Q: A tyrosine on a short helix stands out in this site, which is otherwise mostly loops. The target is a DUF4352 domain-containing protein from Streptosporangiaceae, and its partner is an 89-residue minibinder.

Target: QVARIGETITVEGLQNGVHVAVTVTRVIDNATPANQYTKPKVGHRFAAIEITLKNVGQAVYSDSPTYAGTLIDAEGQQYRSTYSDVTEGASFGGAVTIARGDERKGVIVFEVPTSVKLAKLQYGPAIGLQKGEWALF

Starting binder: MRRKVLDELRERGEELAKRIEHKLEVLGMAELAEIVAPRKEAAEELVEDMENAEDDEEFAPFAAKFLKLLDSYAVLDQALKAAQAKRRQ

Co-folded model of the target and the binder:
Amino acid sequence: QVARIGETITVEGLQNGVHVAVTVTRVIDNATPANQYTKPKVGHRFAAIEITLKNVGQAVYSDSPTYAGTLIDAEGQQYRSTYSDVTEGASFGGAVTIARGDERKGVIVFEVPTSVKLAKLQYGPAIGLQKGEWALF
Amino acid sequence: MRRKVLDELRERGEELAKRIEHKLEVLGMAELAEIVAPRKEAAEELVEDMENAEDDEEFAPFAAKFLKLLDSYAVLDQALKAAQAKRRQ
């Protein structure tokens, strides 16, 4: 089932007690590079998807959100995220550790051809079988 | 100097990737190799970027990204280590 922006999907990790409430809060269709040396290639742009990750489980959630998300465009093409900084929001860095009840907000940055239309974000724990999916319209 | 940093970062990334792949194999989770492949690809791209950098100012942001990549490997390695220990109980 596909959620809308602002809606929450709780995903489970493979380890017992790992439950993460994931919400897509903002879509930045054309994001501004924050560093002159880490810009999109010619013919490409940065898109940034802001999410919140709330640990609603019993165990500490440790993961790398940058690698947990996949962007899908309107033609069905999938894009992996990149470690690029944008001015519109802070990244999650290399890893997060989120204690029970705590929450973290950040952006996941994708480099896509300028012409593509964003369609969906998929997100789930690296060690887990379940991914949530959000429509980005 | 930049070459020494690059070589050390690359070597650490390769070691962590091998440890993760081994743990996945031992745990019967070989199908999850897909979680390593994007990191390996990113590592190769960052090595190329660091190799092509003309000065320290250009090199530094790519090295910083590699350190974040190493953190992402480390957190995955720890999660698999915990899963391995649980199976032995």
């Amino acid at each position: 089932q596909v959620a809308r922006i602002g809606e929450t999907i709780t995903v489970e990790g493979l380890q017992n007690g790992v439950h993460v409430a994931v919400t897509v809060t903002r879509v930045i269709d054309n994001a501004t590079p924050a560093n002159q040396y880490t810009k999109p290639k010619v013919g490409h742009r940065f898109a940034a998807i802001e999410i919140t990750l709330k640990n609603v489980g019993q165990a500490v959630y440790s993961d790398s959100p940058t690698y947990a998300g996949t962007l899908i465009d309107a033609e069905g093409q999938q894009y992996r995220s990149t470690y690029s900084d944008v001015t519109e929001g802070a990244s999650f860095g290399g890893a997060v550790t989120i204690a029970r009840g705590d929450e973290r907000k950040g952006v996941i940055v994708f480099e896509v051809p300028t012409s593509v239309k964003l369609a969906k974000l998929q997100y789930g724990p690296a060690i887990g079988l379940q991914k949530g999916e959000w429509a980005l319209f | 100097m930049r070459r020494k940093v690059l070589d050390e970062l690359r070597e650490r990334g390769e070691e962590l990737a091998k440890r993760i792949e081994h743990k996945l194999e031992v745990l019967g989770m070989a199908e999850l190799a897909e979680i390593v492949a994007p990191r390996k690809e990113a590592a190769e791209e960052l090595v190329e970027d660091m190799e092509n950098a003309e000065d320290d100012e250009e090199f530094a942001p790519f090295a910083a990204k590699f350190l974040k990549l190493l953190d992402s490997y480390a957190v995955l390695d720890q999660a698999l280590k915990a899963a391995q220990a649980k199976r032995r109980q």

How do they meet?

A: That tyrosine, Tyr67, lies against the binder's Pro38, Arg39, Leu69 and Ser72. The binder's fourth helix supplies most of the interface, reaching from target Tyr37 past Tyr83 to Ile127. Every structure and binding effect here is computed rather than measured.

Q: The first round is Ala79Gln, in the fourth helix. Does it weaken or strengthen binding?

A: Neither; predicted binding is steady. Alanine has no lasting target contact, while glutamine hydrogen-bonds to the backbone of target Ser62. That bond may only repay the cost of shedding water. Ala79 stays.

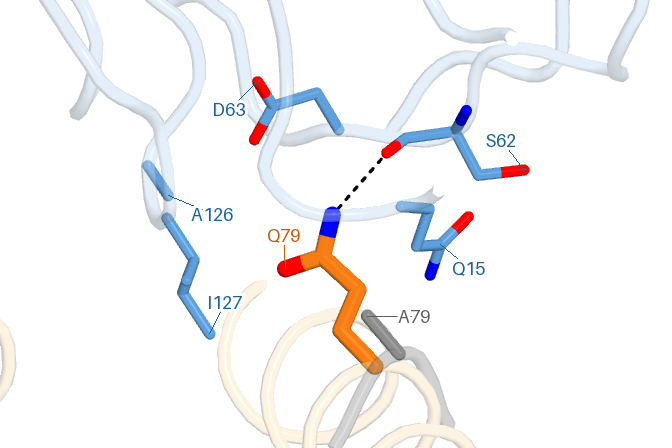
Ala79Gln, with the old side chain gray, the new one orange and target residues, including Ser62 and Asp63, blue. Dashes in these pictures mark polar contacts in a single prediction; only those that persist from model to model count as bonds in the text.

Q: True or false: Leu76Ile, in the same helix, changes binding very little.

A: False; modelled binding improves, and the mutation is kept. Leucine rests against target Ile127, whereas isoleucine only grazes Asp63, Ala126 and Ile127. The binder shifts, bringing its Leu32 against target Ile127, its Ile35 against Ala126 and its Ser72 into a hydrogen bond with Ser64. The benefit probably comes from this reseating.

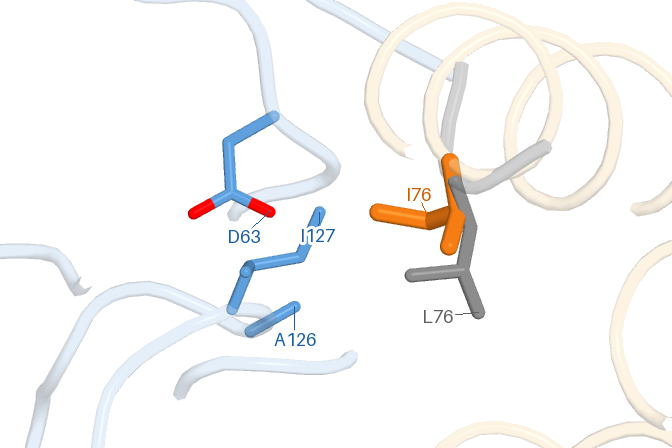
Leu76Ile with target Asp63, Ala126 and Ile127.

Q: Do Arg39Ile, in a loop, and Glu57Phe, in the fourth helix, give better affinity than the best design so far?

A: No, poorer predicted affinity, so both are dropped. Position 39 still meets target Tyr67, and 57 still meets Tyr37. However, binder Leu32 and Ile35 lose their new contacts, and Leu69 trades target Tyr67 for Tyr83, although binder Ser72 gains hydrogen bonds. Neither mutation can be blamed alone.

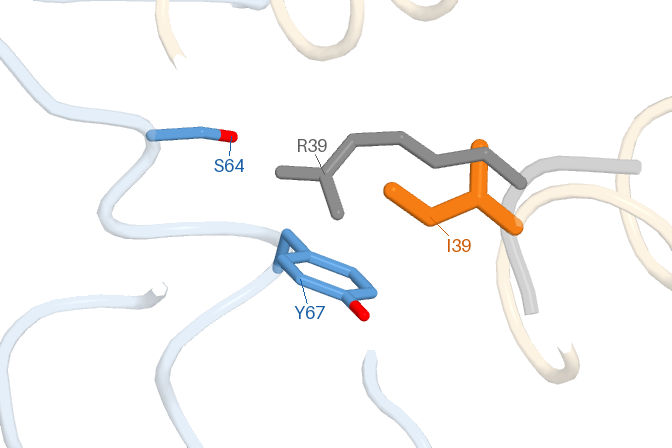
Arg39Ile with target Ser64 and Tyr67.

Q: Will the target be bound less tightly after Ile76Tyr?

A: Yes, less tightly in the prediction, so Ile76 stays. Tyrosine brushes target Asp63 and Ser64, giving up isoleucine's light touch on Ala126 and Ile127. The binder shifts and its Leu80 leaves target Ile127, suggesting that the ring is too bulky here.

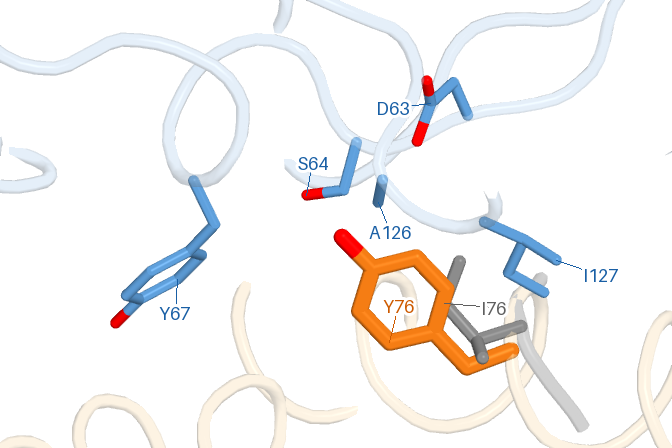
Ile76Tyr with target Asp63, Ser64, Tyr67, Ala126 and Ile127.

Q: Is the variant with Lys68Leu and Val75Ile, both in the fourth helix, going to bind worse?

A: No, it is expected to bind about equally, and neither is kept. Leucine retains lysine's contacts with target Tyr83, Gly93 and Gly94 but loses the salt bridge to Asp85. Isoleucine, like valine, covers target Ser62, Asp63 and Ala95.

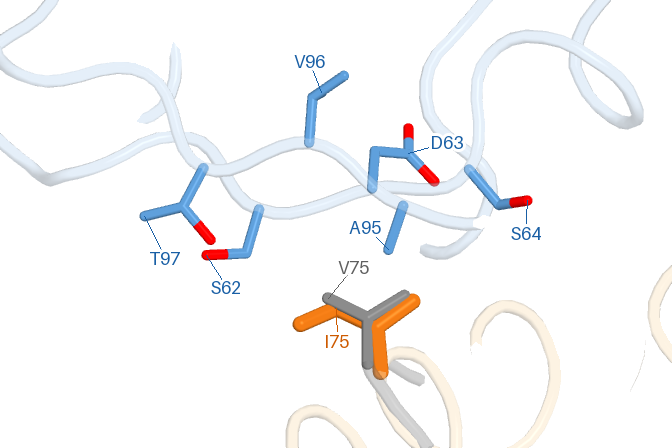
Val75Ile with target Ser62, Asp63, Ser64 and Ala95.

Q: Does Ile35Lys, in the second helix, weaken or strengthen binding?

A: It strengthens predicted binding and is carried forward. Lysine keeps isoleucine's contact with target Ala126 and adds hydrogen bonds to the backbone of Pro125 and Gly128. A long side chain tipped with a donor plausibly suits this loop's carbonyls. Elsewhere, binder Met29 reaches target Leu14, while binder Lys68 loses its salt bridge.

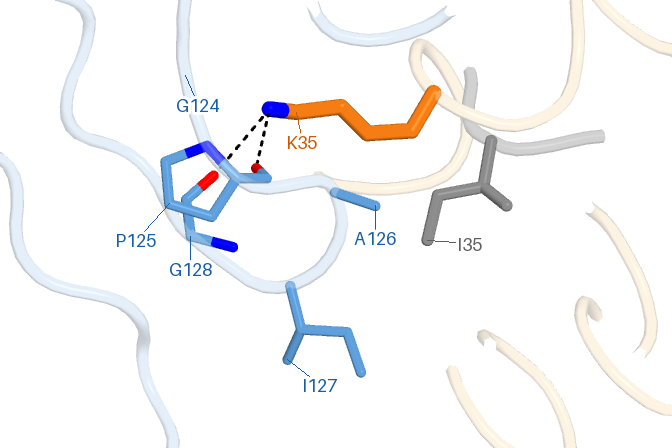
Ile35Lys with target Pro125, Ala126 and Gly128.

Q: True or false: Leu69Ile with Ile76Leu, both in the fourth helix, changes binding very little.

A: False; predicted binding deteriorates, and neither is kept. Leu69 lies against target Tyr67 and Ile76 against target Ala126, but their replacements find no lasting partner, and the binder adopts a different pose. Leucine and isoleucine differ only in where they branch, so shape probably matters here, though the two effects cannot be separated.

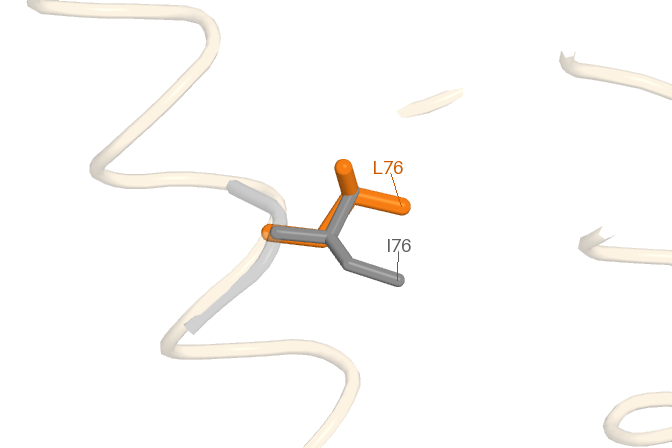
Ile76Leu, with the old binder laid onto the new pose and no target residue near enough to draw.

Q: Do Ala42Asp, in the third helix, and Ala83Leu, in the fourth, give better affinity than the best design so far?

A: Yes, better computed affinity, and both are kept. Position 42 exchanges contact with target Tyr67 for a salt bridge to Arg80, which binder Glu45 gives up. Position 83, previously free, settles against target Leu14 as binder Met29 leaves it. Binder Val36 also gains contact with target Ala126 and Ile127, and the backbone of binder Ala37 hydrogen-bonds to target Tyr67. Either the charge pairing or the hydrophobic contact could be responsible, or both.

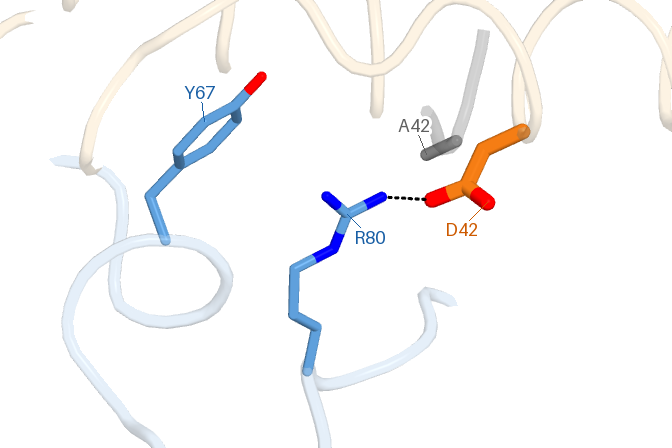
Ala42Asp with target Tyr67 and Arg80.

Q: Will the target be bound less tightly after Arg39Phe and Ile76Ala?

A: Yes, less tightly as modelled, and both are dropped. Arginine hydrogen-bonds to the backbone of target Thr66 and Ser81 and lies against Tyr67 and Arg80; phenylalanine keeps only the packing with Tyr67. Ala76 leaves target Tyr67 and just skims Ile127. Lost bonds and lost bulk may both matter.

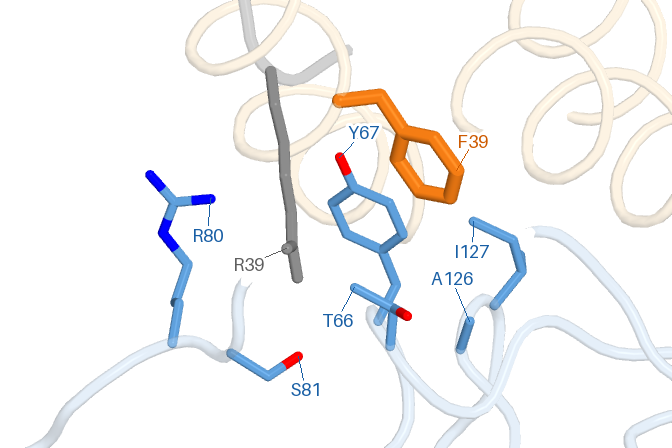
Arg39Phe with target Thr66, Tyr67, Arg80 and Ser81.

Q: Is the variant with Leu69Ile and Val75Pro going to bind worse?

A: No, about equally by prediction, and neither is adopted. Position 69 meets target Tyr83 either way. Proline keeps valine's contacts with target Asp63 and Ala95 but loses Ser62 and Ser64. Proline usually strains a helix, so new contacts from binder Lys35 and Ser72 may be compensating.

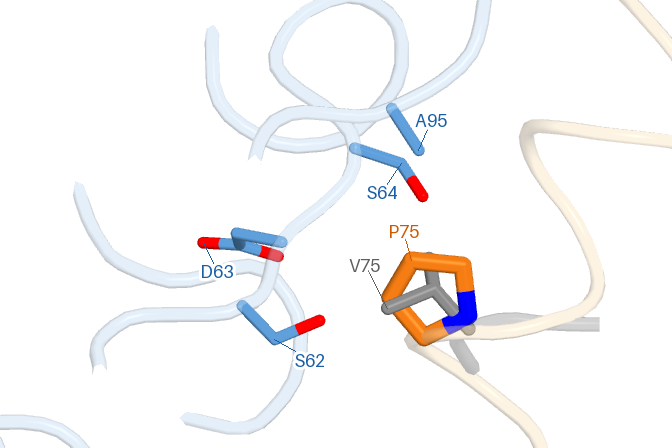
Val75Pro with target Ser62, Asp63, Ser64 and Ala95.

Q: Does Lys35Gln weaken or strengthen binding?

A: Neither; computed binding holds steady, and Lys35 stays. Glutamine bonds to the target backbone at Ala126 and Gly128, where lysine uses Pro125 and Gly128. This suggests that hydrogen bonding matters more here than positive charge.

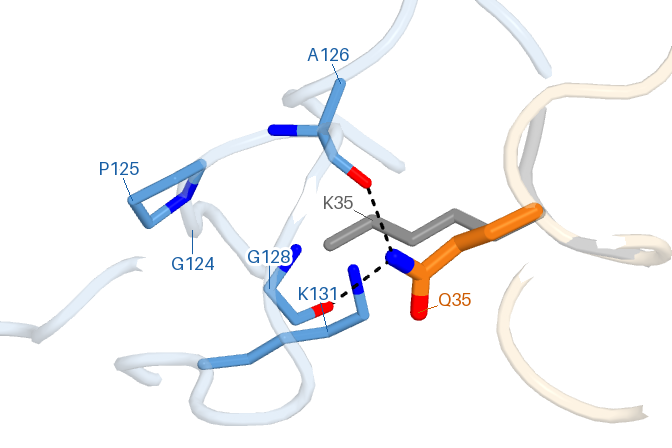
Lys35Gln with target Pro125, Ala126 and Gly128.

Q: True or false: Glu31Leu, in the second helix, changes binding very little.

A: False; predicted binding deteriorates sharply, so Glu31 stays. Glutamate lies against target Leu129, but leucine finds no lasting partner and the binder docks differently. The lost contact alone does not explain so large a drop.

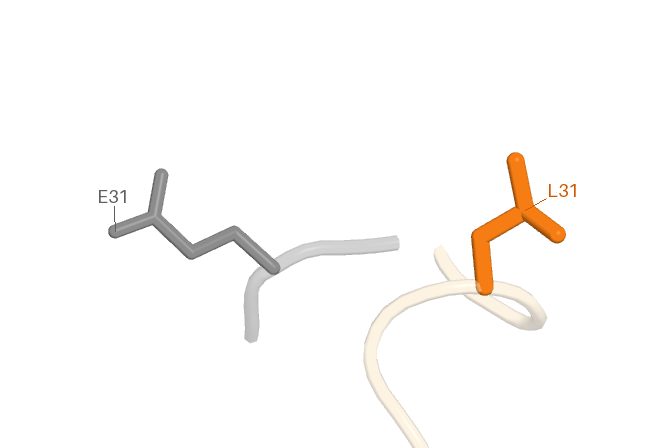
Glu31Leu, with the old binder overlaid on the new pose and no target residue close enough to show.

Q: Does Lys68Arg give better affinity than the best design so far?

A: No, about equal modelled affinity, and Lys68 remains. In this design lysine again forms a salt bridge with target Asp85, bonds to the backbone of Tyr83 and touches Tyr83 and Gly93. Arginine preserves all that, adding contact with Gly94 and a hydrogen bond to Ser91, to no evident benefit.

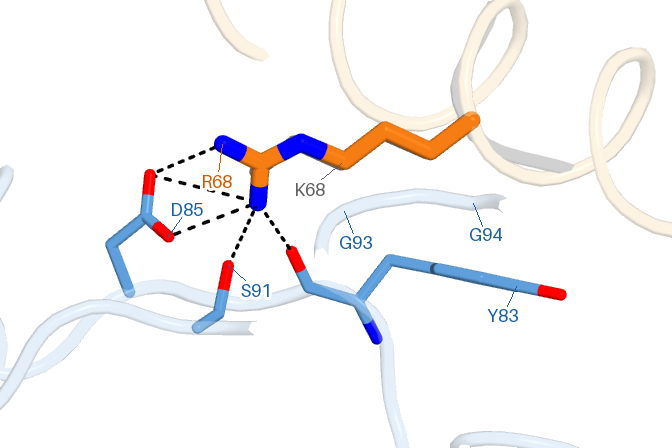
Lys68Arg with target Tyr83, Asp85 and Ser91.

Q: Will the target be bound less tightly after Arg39Ser and Leu83Ile?

A: Yes, far less tightly in the prediction, and both are discarded. Position 39 loses its network around target Thr66, Tyr67, Arg80 and Ser81, position 83 loses target Leu14, and the pose changes. Serine is probably too short to replace arginine, though this round does not isolate it.

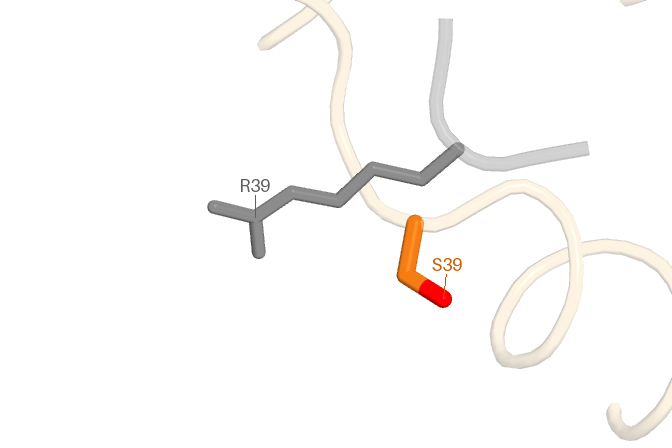
Arg39Ser, with the old binder superimposed on the new pose and no target residue within drawing range.

Q: Is the Glu57Gly variant going to bind worse?

A: No, it is expected to bind about equally; Glu57 stays. Glutamate rests on target Tyr37, which glycine hardly reaches, and binder Pro61 loses that ring too. These contacts seem to contribute little.

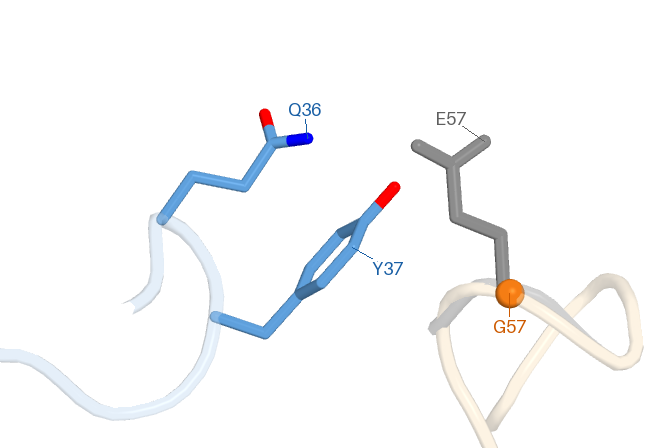
Glu57Gly with target Gln36 and Tyr37.

Q: Do Pro61Asn and Ile76Tyr, both in the fourth helix, weaken or strengthen binding?

A: They weaken predicted binding and are dropped. Asparagine keeps proline's contact with target Tyr37 and turns the one with Asn35 into a hydrogen bond. Position 76 moves from target Tyr67 to Ala126 and Ile127, which binder Val36 loses. Tyrosine is the likelier cause, given its earlier result alone.

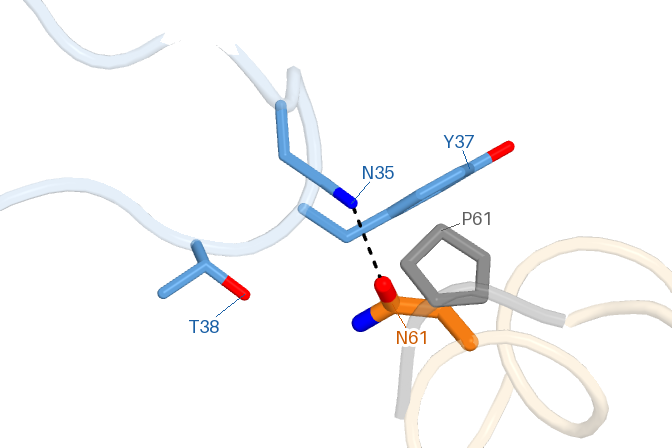
Pro61Asn with target Asn35, Tyr37 and Thr38.

Q: True or false: Lys68Phe changes binding very little.

A: False; modelled binding deteriorates, so Lys68 stays. Phenylalanine still meets target Tyr83 and Gly93 but cannot pair with Asp85, and binder Lys35 and Val36 lose contacts along the target's Ala126 to Gly128 loop. Leucine also lacks the salt bridge yet is tolerated in an earlier pair, so the ring's bulk may matter more than the lost charge.

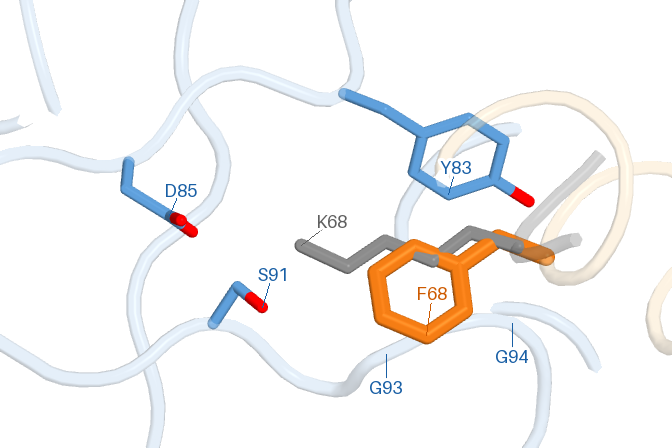
Lys68Phe with target Tyr83, Asp85, Gly93 and Gly94.

Q: Does Leu83Trp give better affinity than the best design so far?

A: No, about equal computed affinity, and Leu83 is retained. Tryptophan keeps target Leu14 and adds Gln15 and Ile127. Meanwhile binder Val36 leaves Ile127 and binder Lys86 loses its hydrogen bond to target Asn16, perhaps cancelling the gain.

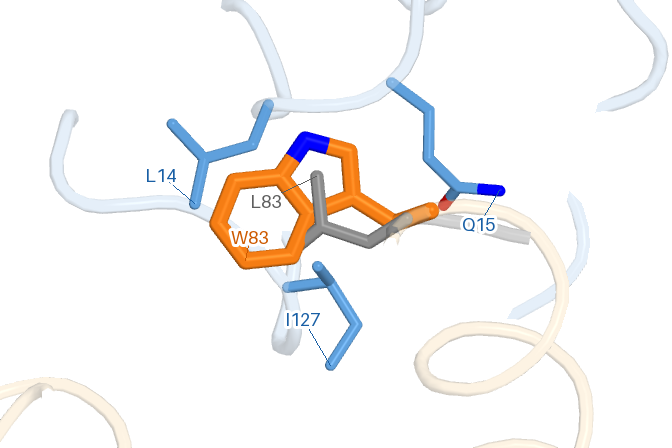
Leu83Trp with target Leu14, Gln15 and Ile127.

Q: Will the target be bound less tightly after Phe62Ser, in the fourth helix?

A: No, about as tightly by prediction, and Phe62 stays. Phenylalanine lies against target Tyr37 and Thr38, while serine holds on to neither, again suggesting that this edge bears little load.

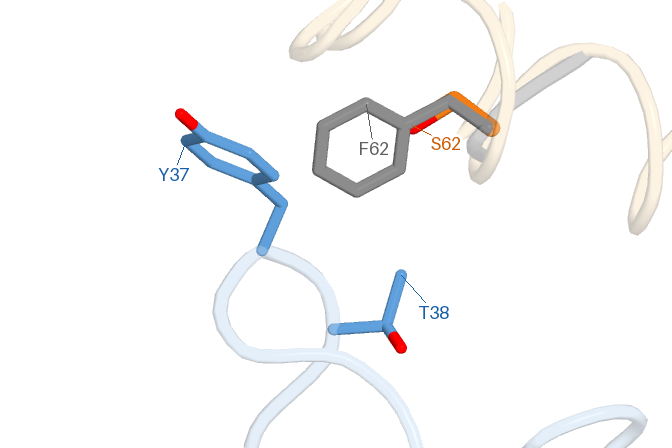
Phe62Ser with target Tyr37 and Thr38.

Q: Which design ranks best overall?

A: The one carrying Ile35Lys, Ala42Asp, Leu76Ile and Ala83Leu. Its predicted binding is far better than the starting binder's, and its interface is modelled with confidence.

Its sequence is: MRRKVLDELRERGEELAKRIEHKLEVLGMAELAEKVAPRKEDAEELVEDMENAEDDEEFAPFAAKFLKLLDSYAVIDQALKALQAKRRQ

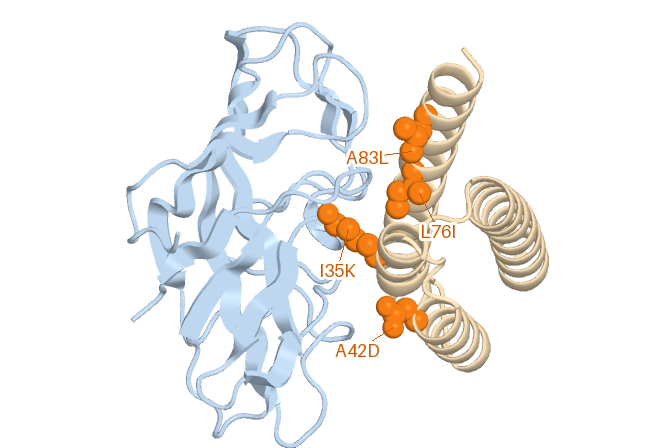
The whole final complex, with the target pale blue, the binder pale orange and side chains that differ from the start as orange spheres.

Q: So what does this target want from a binder?

A: The predictions favor a long hydrogen-bond donor, lysine or glutamine, at binder position 35, facing the target backbone from Pro125 to Gly128. Binder Leu32, Val36 and Leu80 give target Ile127 hydrophobic cover, and isoleucine fares best at 76, beside target Tyr67. Aspartate at 42 and leucine at 83 are favored as a pair, facing target Arg80 and Leu14, with tryptophan also tolerated at 83. Lysine or arginine suits position 68, near target Tyr83 and Asp85.

They also favor keeping binder Glu31 and Arg39, although Arg39 is only ever replaced alongside another mutation. They disfavor tyrosine at 76 and phenylalanine at 68, while positions 57 and 62 each tolerate a much smaller residue. Extra contacts alone are a poor guide, since a mutation can add some while disturbing others across the interface.